Q: What are the two sequences?

A: The target is the bacterial ribonuclease VapC: MRSESVDSYLAMVDSNIFVYAHDLQASEKREIAKRLIRTLSDEGRLVITVQIVHEFCAVMMRKQRQGLAQFDSIRELAEEMMATAQVLPLTPAITRRALHGVERYQLAFWDALIWAAAREYGIPTLYSEDFHAGATLEGVDIVNPFAPSGV

The starting binder is a nanobody: QVQLVESGGGSVQAGGSLRLSCAASGRTSDFVRMAWFRQAPGKERENVAVIIIKGNIKYYAESVKGRFTISRDNAKNTVYLQMNSLKPEDTAVYYCAALEISDDDDDEVEFKVYWGQGTQVTVSS

Backbone model:
Amino acid sequence: MRSESVDSYLAMVDSNIFVYAHDLQASEKREIAKRLIRTLSDEGRLVITVQIVHEFCAVMMRKQRQGLAQFDSIRELAEEMMATAQVLPLTPAITRRALHGVERYQLAFWDALIWAAAREYGIPTLYSEDFHAGATLEGVDIVNPFAPSGV
Amino acid sequence: QVQLVESGGGSVQAGGSLRLSCAASGRTSDFVRMAWFRQAPGKERENVAVIIIKGNIKYYAESVKGRFTISRDNAKNTVYLQMNSLKPEDTAVYYCAALEISDDDDDEVEFKVYWGQGTQVTVSS
Repeated sequence: MRSESVDSYLAMVDSNIFVYAHDLQASEKREIAKRLIRTLSDEGRLVITVQIVHEFCAVMMRKQRQGLAQFDSIRELAEEMMATAQVLPLTPAITRRALHGVERYQLAFWDALIWAAAREYGIPTLYSEDFHAGATLEGVDIVNPFAPSGV
Repeated sequence: QVQLVESGGGSVQAGGSLRLSCAASGRTSDFVRMAWFRQAPGKERENVAVIIIKGNIKYYAESVKGRFTISRDNAKNTVYLQMNSLKPEDTAVYYCAALEISDDDDDEVEFKVYWGQGTQVTVSS
């Protein structure tokens, strides 16, 4: 049987995309983020790490302190994230890979952790706004869904 | 050479059960995860269940959650899909897939996916 490159891939989605999906003041990015999340979830491809959930919650709690969100809504949204995505743990191997990514690719540390998780779990696509859009780092394609080619 | 061979497909009435097997042969030590996919006529192939080998982490599509169970026999390089409470909507060709990460050099990392030939599952009313 010949091996075949076919879309069998899980995709990891960074916390900012979840934040945009609930941001009433970013209408175009909100609709793109909502559509991406829904598509990946419906196809059984949506992956996040516990760090991504933690980062989402931290951002939303900052919005709550600014009067832009309610805590009960934050709880409900976090539960929805954990129910609709495959939530993967962080491991020492992921930390070692992240430190390698900082040294070799000059990734910011928190970005390096997300990339490292995708690398270690064999997640070939990472949707993120925040770094190296269009780059492939050790088999992980980093895609900005808000860029003109990423719509 | 890596080969994946599915078995256990067949016909069953709605509400019934089937157990699919996927036997992997060849060099399998670099597999990171294995999965079951399915494709119904006229539809795109969809992921049904995933097992991440390290940590034994399992994921299921919402449409099969609670009814299907993925498992792996570590000694035999075999992954299973136990399908219970089958519905006509589960009718499809079921494919086993394995993802390998090959890494001789940071600049030469490749994610490679191996596919089985598929096994037909037919669920009648």

Q: Where does it sit?

A: Its CDR3 lies along target residues R119 to P124, E138 and G139. CDR2 covers target L10, Q86 and L88, and CDR1 meets target Y121 and G122. Numbering is sequential along each chain. All structures and outcomes here are model predictions, untested by experiment.

Q: What happens in the binder's CDR3 with V to S at position 109, F to L at position 111 and K to A at position 112?

A: Predicted binding is much weaker, and the starting sequence remains the working design. V109 rested on target R119 and E138, F111 covered target G122 to P124 and G139, and K112 only grazed the target. The variant has no reliable pose, perhaps because it offers less nonpolar surface.

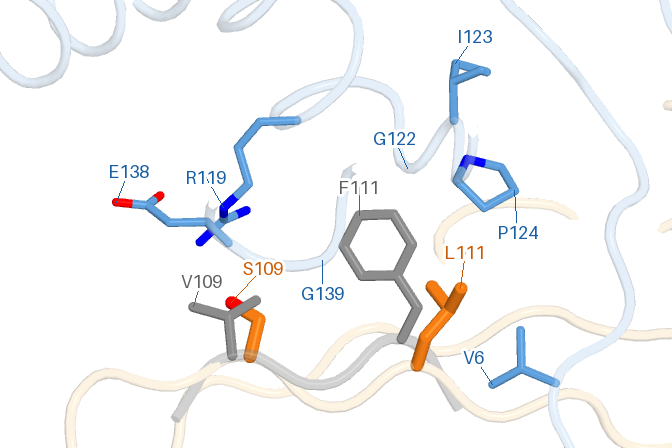
Binder positions 111 (F to L) and 109 (V to S) near target R119, P124 and E138, with old side chains gray, new ones orange and target residues blue. In every panel, a dashed line is a polar contact in that particular model; only those that persist from model to model count as bonds in the text.

Q: And V to L at position 32, Y to L at position 59 and V to E at position 113?

A: They are predicted to be tolerated, without gain, and are not kept. The pose shifts: position 32 moves from target Y121 to G122, L59 adds target L10, and E113 only brushes target Y9, where valine packed. Binder D103 loses its salt bridge to target R119, so gains and losses may cancel.

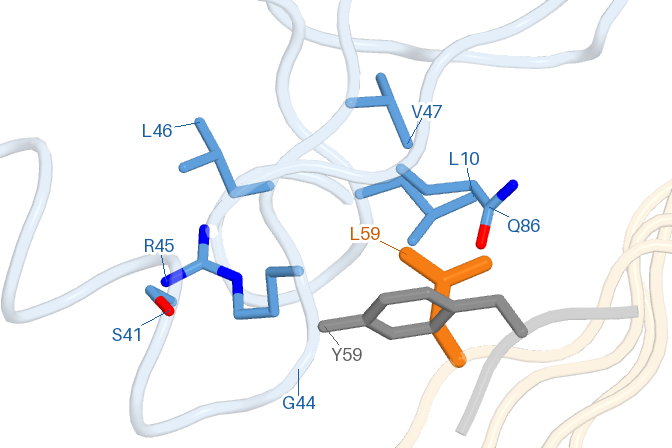
Y to L at binder position 59, near target L10, G44 and Q86.

Q: What about R to F at position 33 with Y to Q at position 59?

A: This step scores far below the working design, with no dependable pose. In CDR1, R33 hydrogen-bonded to the backbone of target G122, which phenylalanine's side chain cannot do. That may matter, but the ring of Y59 against target G44 and Q86 disappears too.

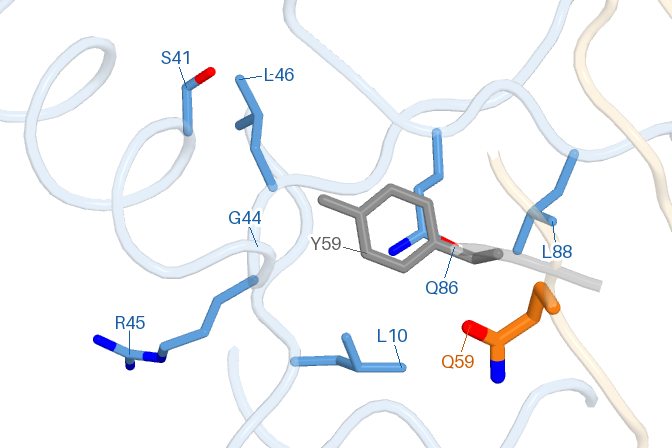
Y to Q at binder position 59, beside target G44, Q86 and L88.

Q: What does F to L at position 111 do alone?

A: It brings a large predicted loss and leaves the pose uncertain. With these neighbors, the binder apparently depends on the broad ring lying over target G122 to P124.

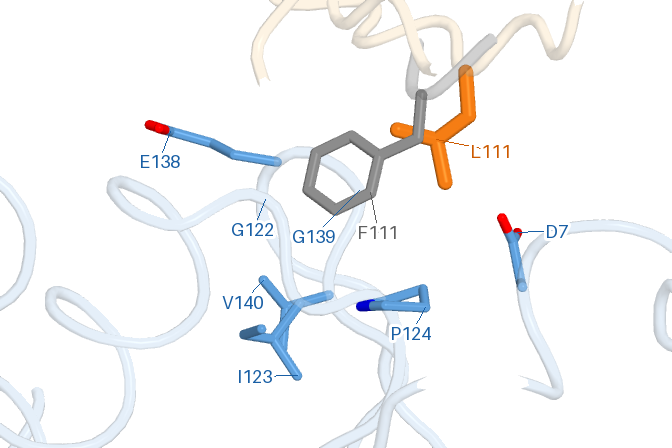
F to L at binder position 111, by target G122, P124 and G139.

Q: And V to W at position 50 with F to I at position 111?

A: By the model, this variant is far less likely to bind. No firm pose emerges. Tryptophan may crowd target L10, which V50 touched from CDR2, but removing the ring at 111 could also explain it.

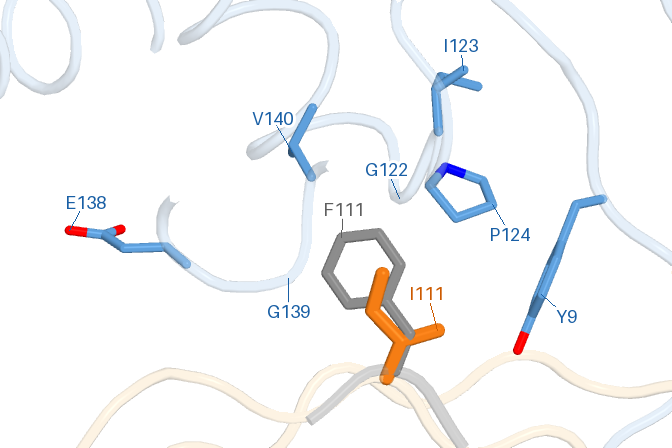
F to I at binder position 111, laid onto the earlier pose near target G122, P124 and G139.

Q: How about L to M at position 99 with F to Y at position 111?

A: The pair is predicted to be very damaging, with no convincing placement. L99 in CDR3 packed against target Y9. Methionine is more flexible, while tyrosine adds a hydroxyl to a largely nonpolar contact; either might be responsible.

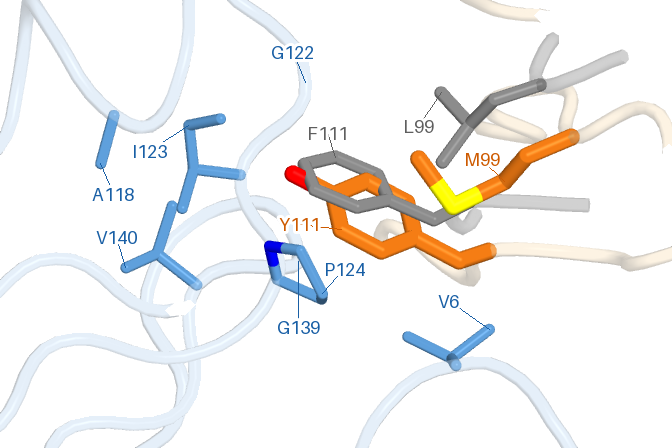
Binder positions 111 (F to Y) and 99 (L to M), near target V6, G122 and P124.

Q: What comes of Y to L at position 59 with K to R at position 112?

A: Predicted binding is essentially unchanged, so the working design stays. L59 keeps target Q86 but loses G44, R112 makes no lasting contact, and binder R33 gains a hydrogen bond to target Y9. Position 59 seems not to need a ring.

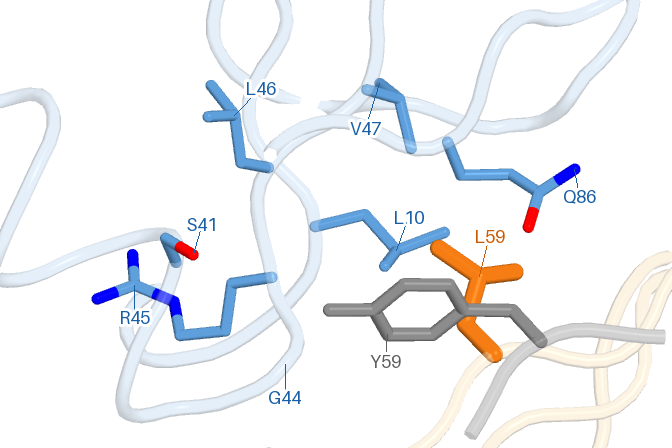
Y to L at binder position 59, beside target G44 and Q86.

Q: And Y to H at position 59, L to I at position 99 and V to N at position 109?

A: They score far below the working design, and the pose is unresolved. Positions 59 and 109 become more polar, and the side chain facing target Y9 changes shape. No single cause can be identified.

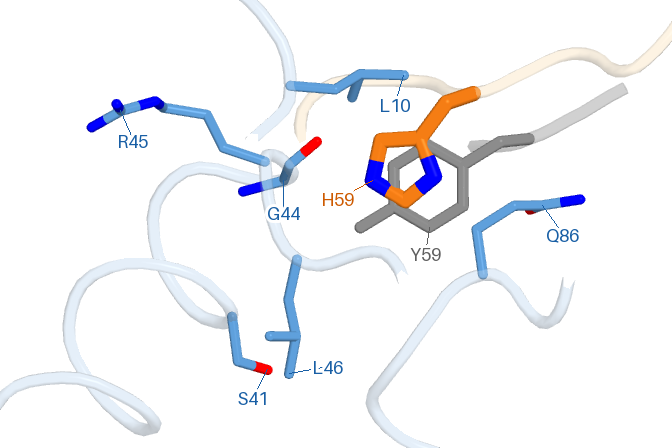
Y to H at binder position 59, near target L10, G44 and Q86.

Q: What about V to A at position 32 with I to L at position 101?

A: Predicted binding is much weaker, without a trustworthy pose. V32 touched target Y121 and I101 touched target G122. Trimming one and reshaping the other may loosen the fit around that turn.

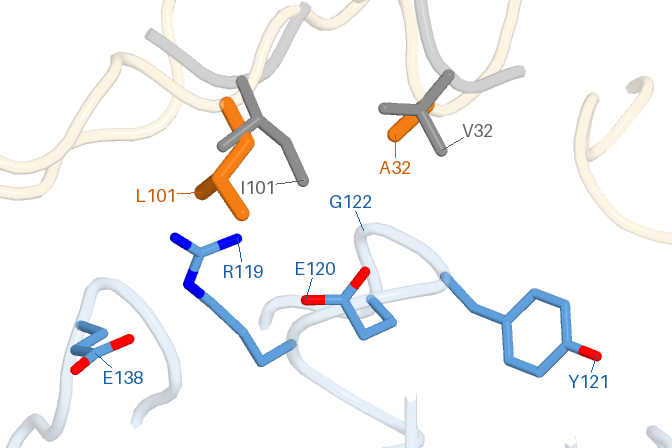
Binder positions 101 (I to L) and 32 (V to A), near target R119, Y121 and G122.

Q: And G to L at position 55 with E to D at position 108?

A: This is a predicted gain and becomes the working design. Neither position had a stable contact, but L55 in CDR2 now packs against target Y121, while D108 still makes none. Covering that ring is a plausible cause, though binder D106 also gains a salt bridge to target R97.

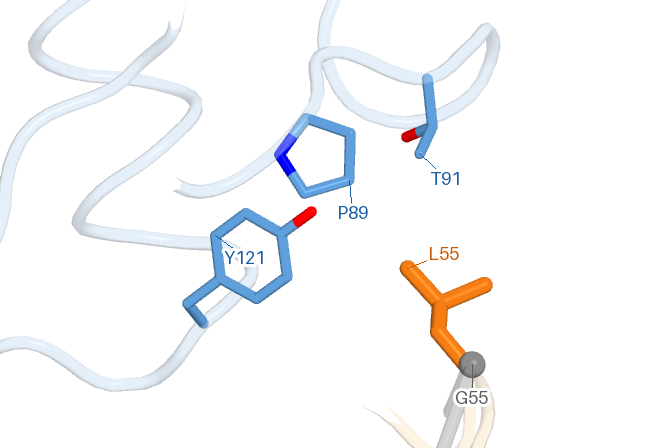
G to L at binder position 55, near target P89, T91 and Y121.

Q: What does R to Q at position 33 do?

A: Predicted binding is much stronger, and the mutation is kept. Glutamine retains arginine's hydrogen bonds to target Y9 and the backbone of Y121 and G122, while giving up target L10. The contacts hardly explain so large a gain; a shorter, neutral side chain may be easier to bury.

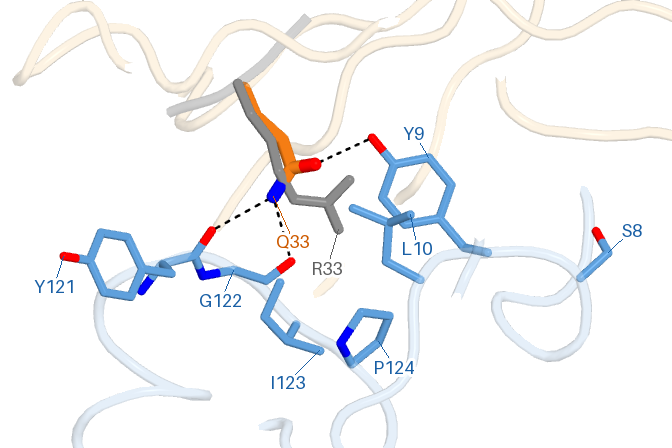
R to Q at binder position 33, among target Y9, Y121 and G122.

Q: How about F to I at position 31, L to V at position 99 and F to L at position 111?

A: Together they are predicted to be advantageous and are carried forward. Position 31 stays off the target, V99 holds target Y9 and G122, and L111 covers less than phenylalanine did. Binder A35 and A97 now reach target Y9, suggesting closer seating. Leucine at 111 was damaging earlier, so its effect appears to depend on the surrounding binder residues.

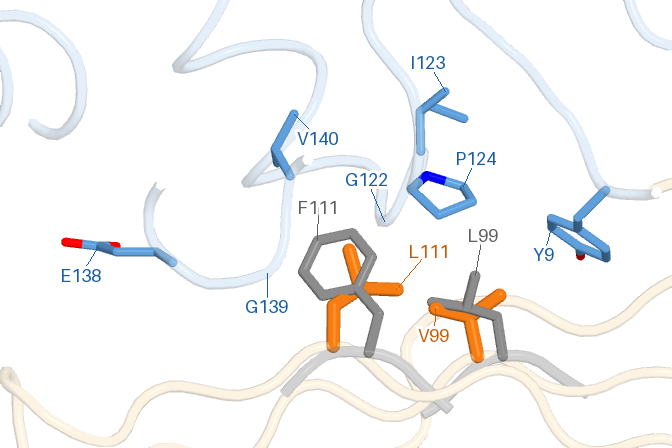
Binder positions 111 (F to L) and 99 (L to V), near target Y9, G122 and P124.

Q: And V to A at position 50, I to F at position 52 and A to L at position 97?

A: The result is a large predicted loss, so they are dropped. A50 no longer reaches target L10, while F52 keeps isoleucine's partners, target L88 and Y121. Binder positions 33, 35 and 97 all lose target Y9, possibly because leucine at 97 is too bulky.

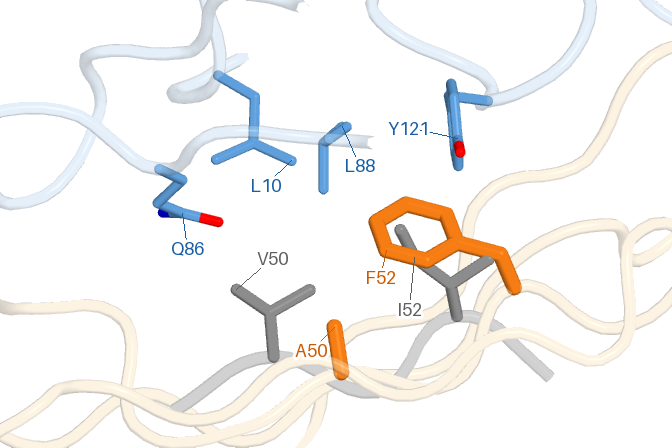
Binder positions 52 (I to F) and 50 (V to A), near target L10, L88 and Y121.

Q: What about I to P at position 101?

A: It scores far below the working design, with no settled pose. I101 now lies against target R119. Proline shortens that reach and restricts the backbone, which may distort CDR3.

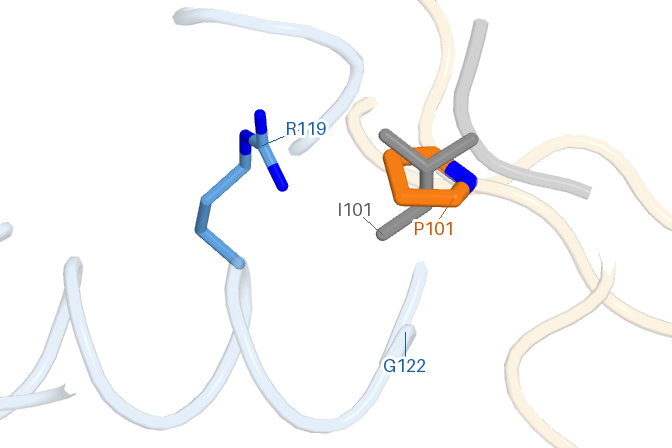
I to P at binder position 101, laid onto the earlier pose by target R119 and G122.

Q: And Q to N at position 33, E to D at position 110 and L to I at position 111?

A: The model makes this variant more likely to bind, and it is kept. N33 holds target Y9 and the Y121 backbone and regains a hydrogen bond to the G122 backbone. I111 adds target V140, and D110 just grazes target G139. Any of the three could contribute.

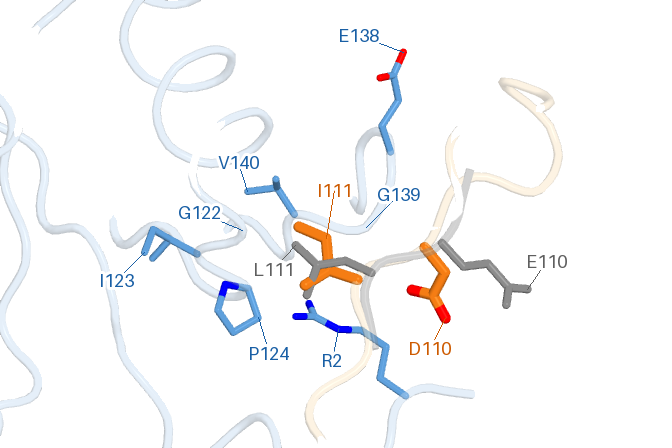
Binder positions 111 (L to I) and 110 (E to D), near target P124, G139 and V140.

Q: Which design is best overall?

A: That last one, with predicted binding far stronger than at the start: QVQLVESGGGSVQAGGSLRLSCAASGRTSDIVNMAWFRQAPGKERENVAVIIIKLNIKYYAESVKGRFTISRDNAKNTVYLQMNSLKPEDTAVYYCAAVEISDDDDDDVDIKVYWGQGTQVTVSS

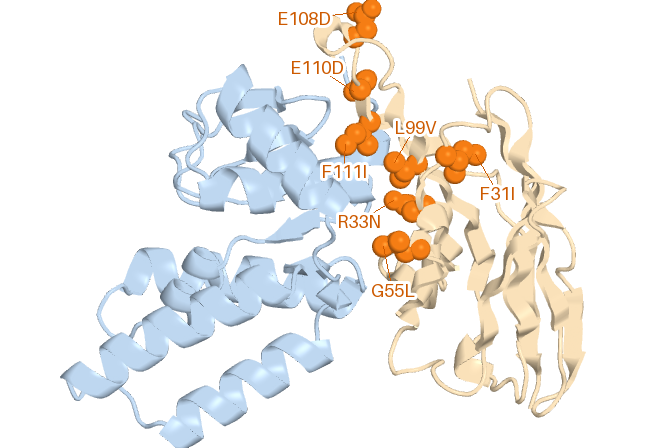
The final complex, with the target pale blue, the binder pale orange and side chains that differ from the start as orange spheres.

Q: What does this target want from a binder?

A: The predictions favor a neutral amide at binder position 33, hydrogen-bonding to target Y9 and the backbone of Y121 and G122. They favor small residues at binder 35, 97 and 99 around target Y9, and aliphatic ones at 50 against target L10, at 52 and 55 against target Y121, and at 101 against target R119 and G122. Binder 111 suits a hydrophobic side chain over target P124 and G139, with its best shape depending on its neighbors.

They disfavor proline at 101 and replacing F111 with leucine alone in the starting design. Extra bulk at 50 or 97 and polar residues at 109 also look risky, though these appear only alongside other mutations.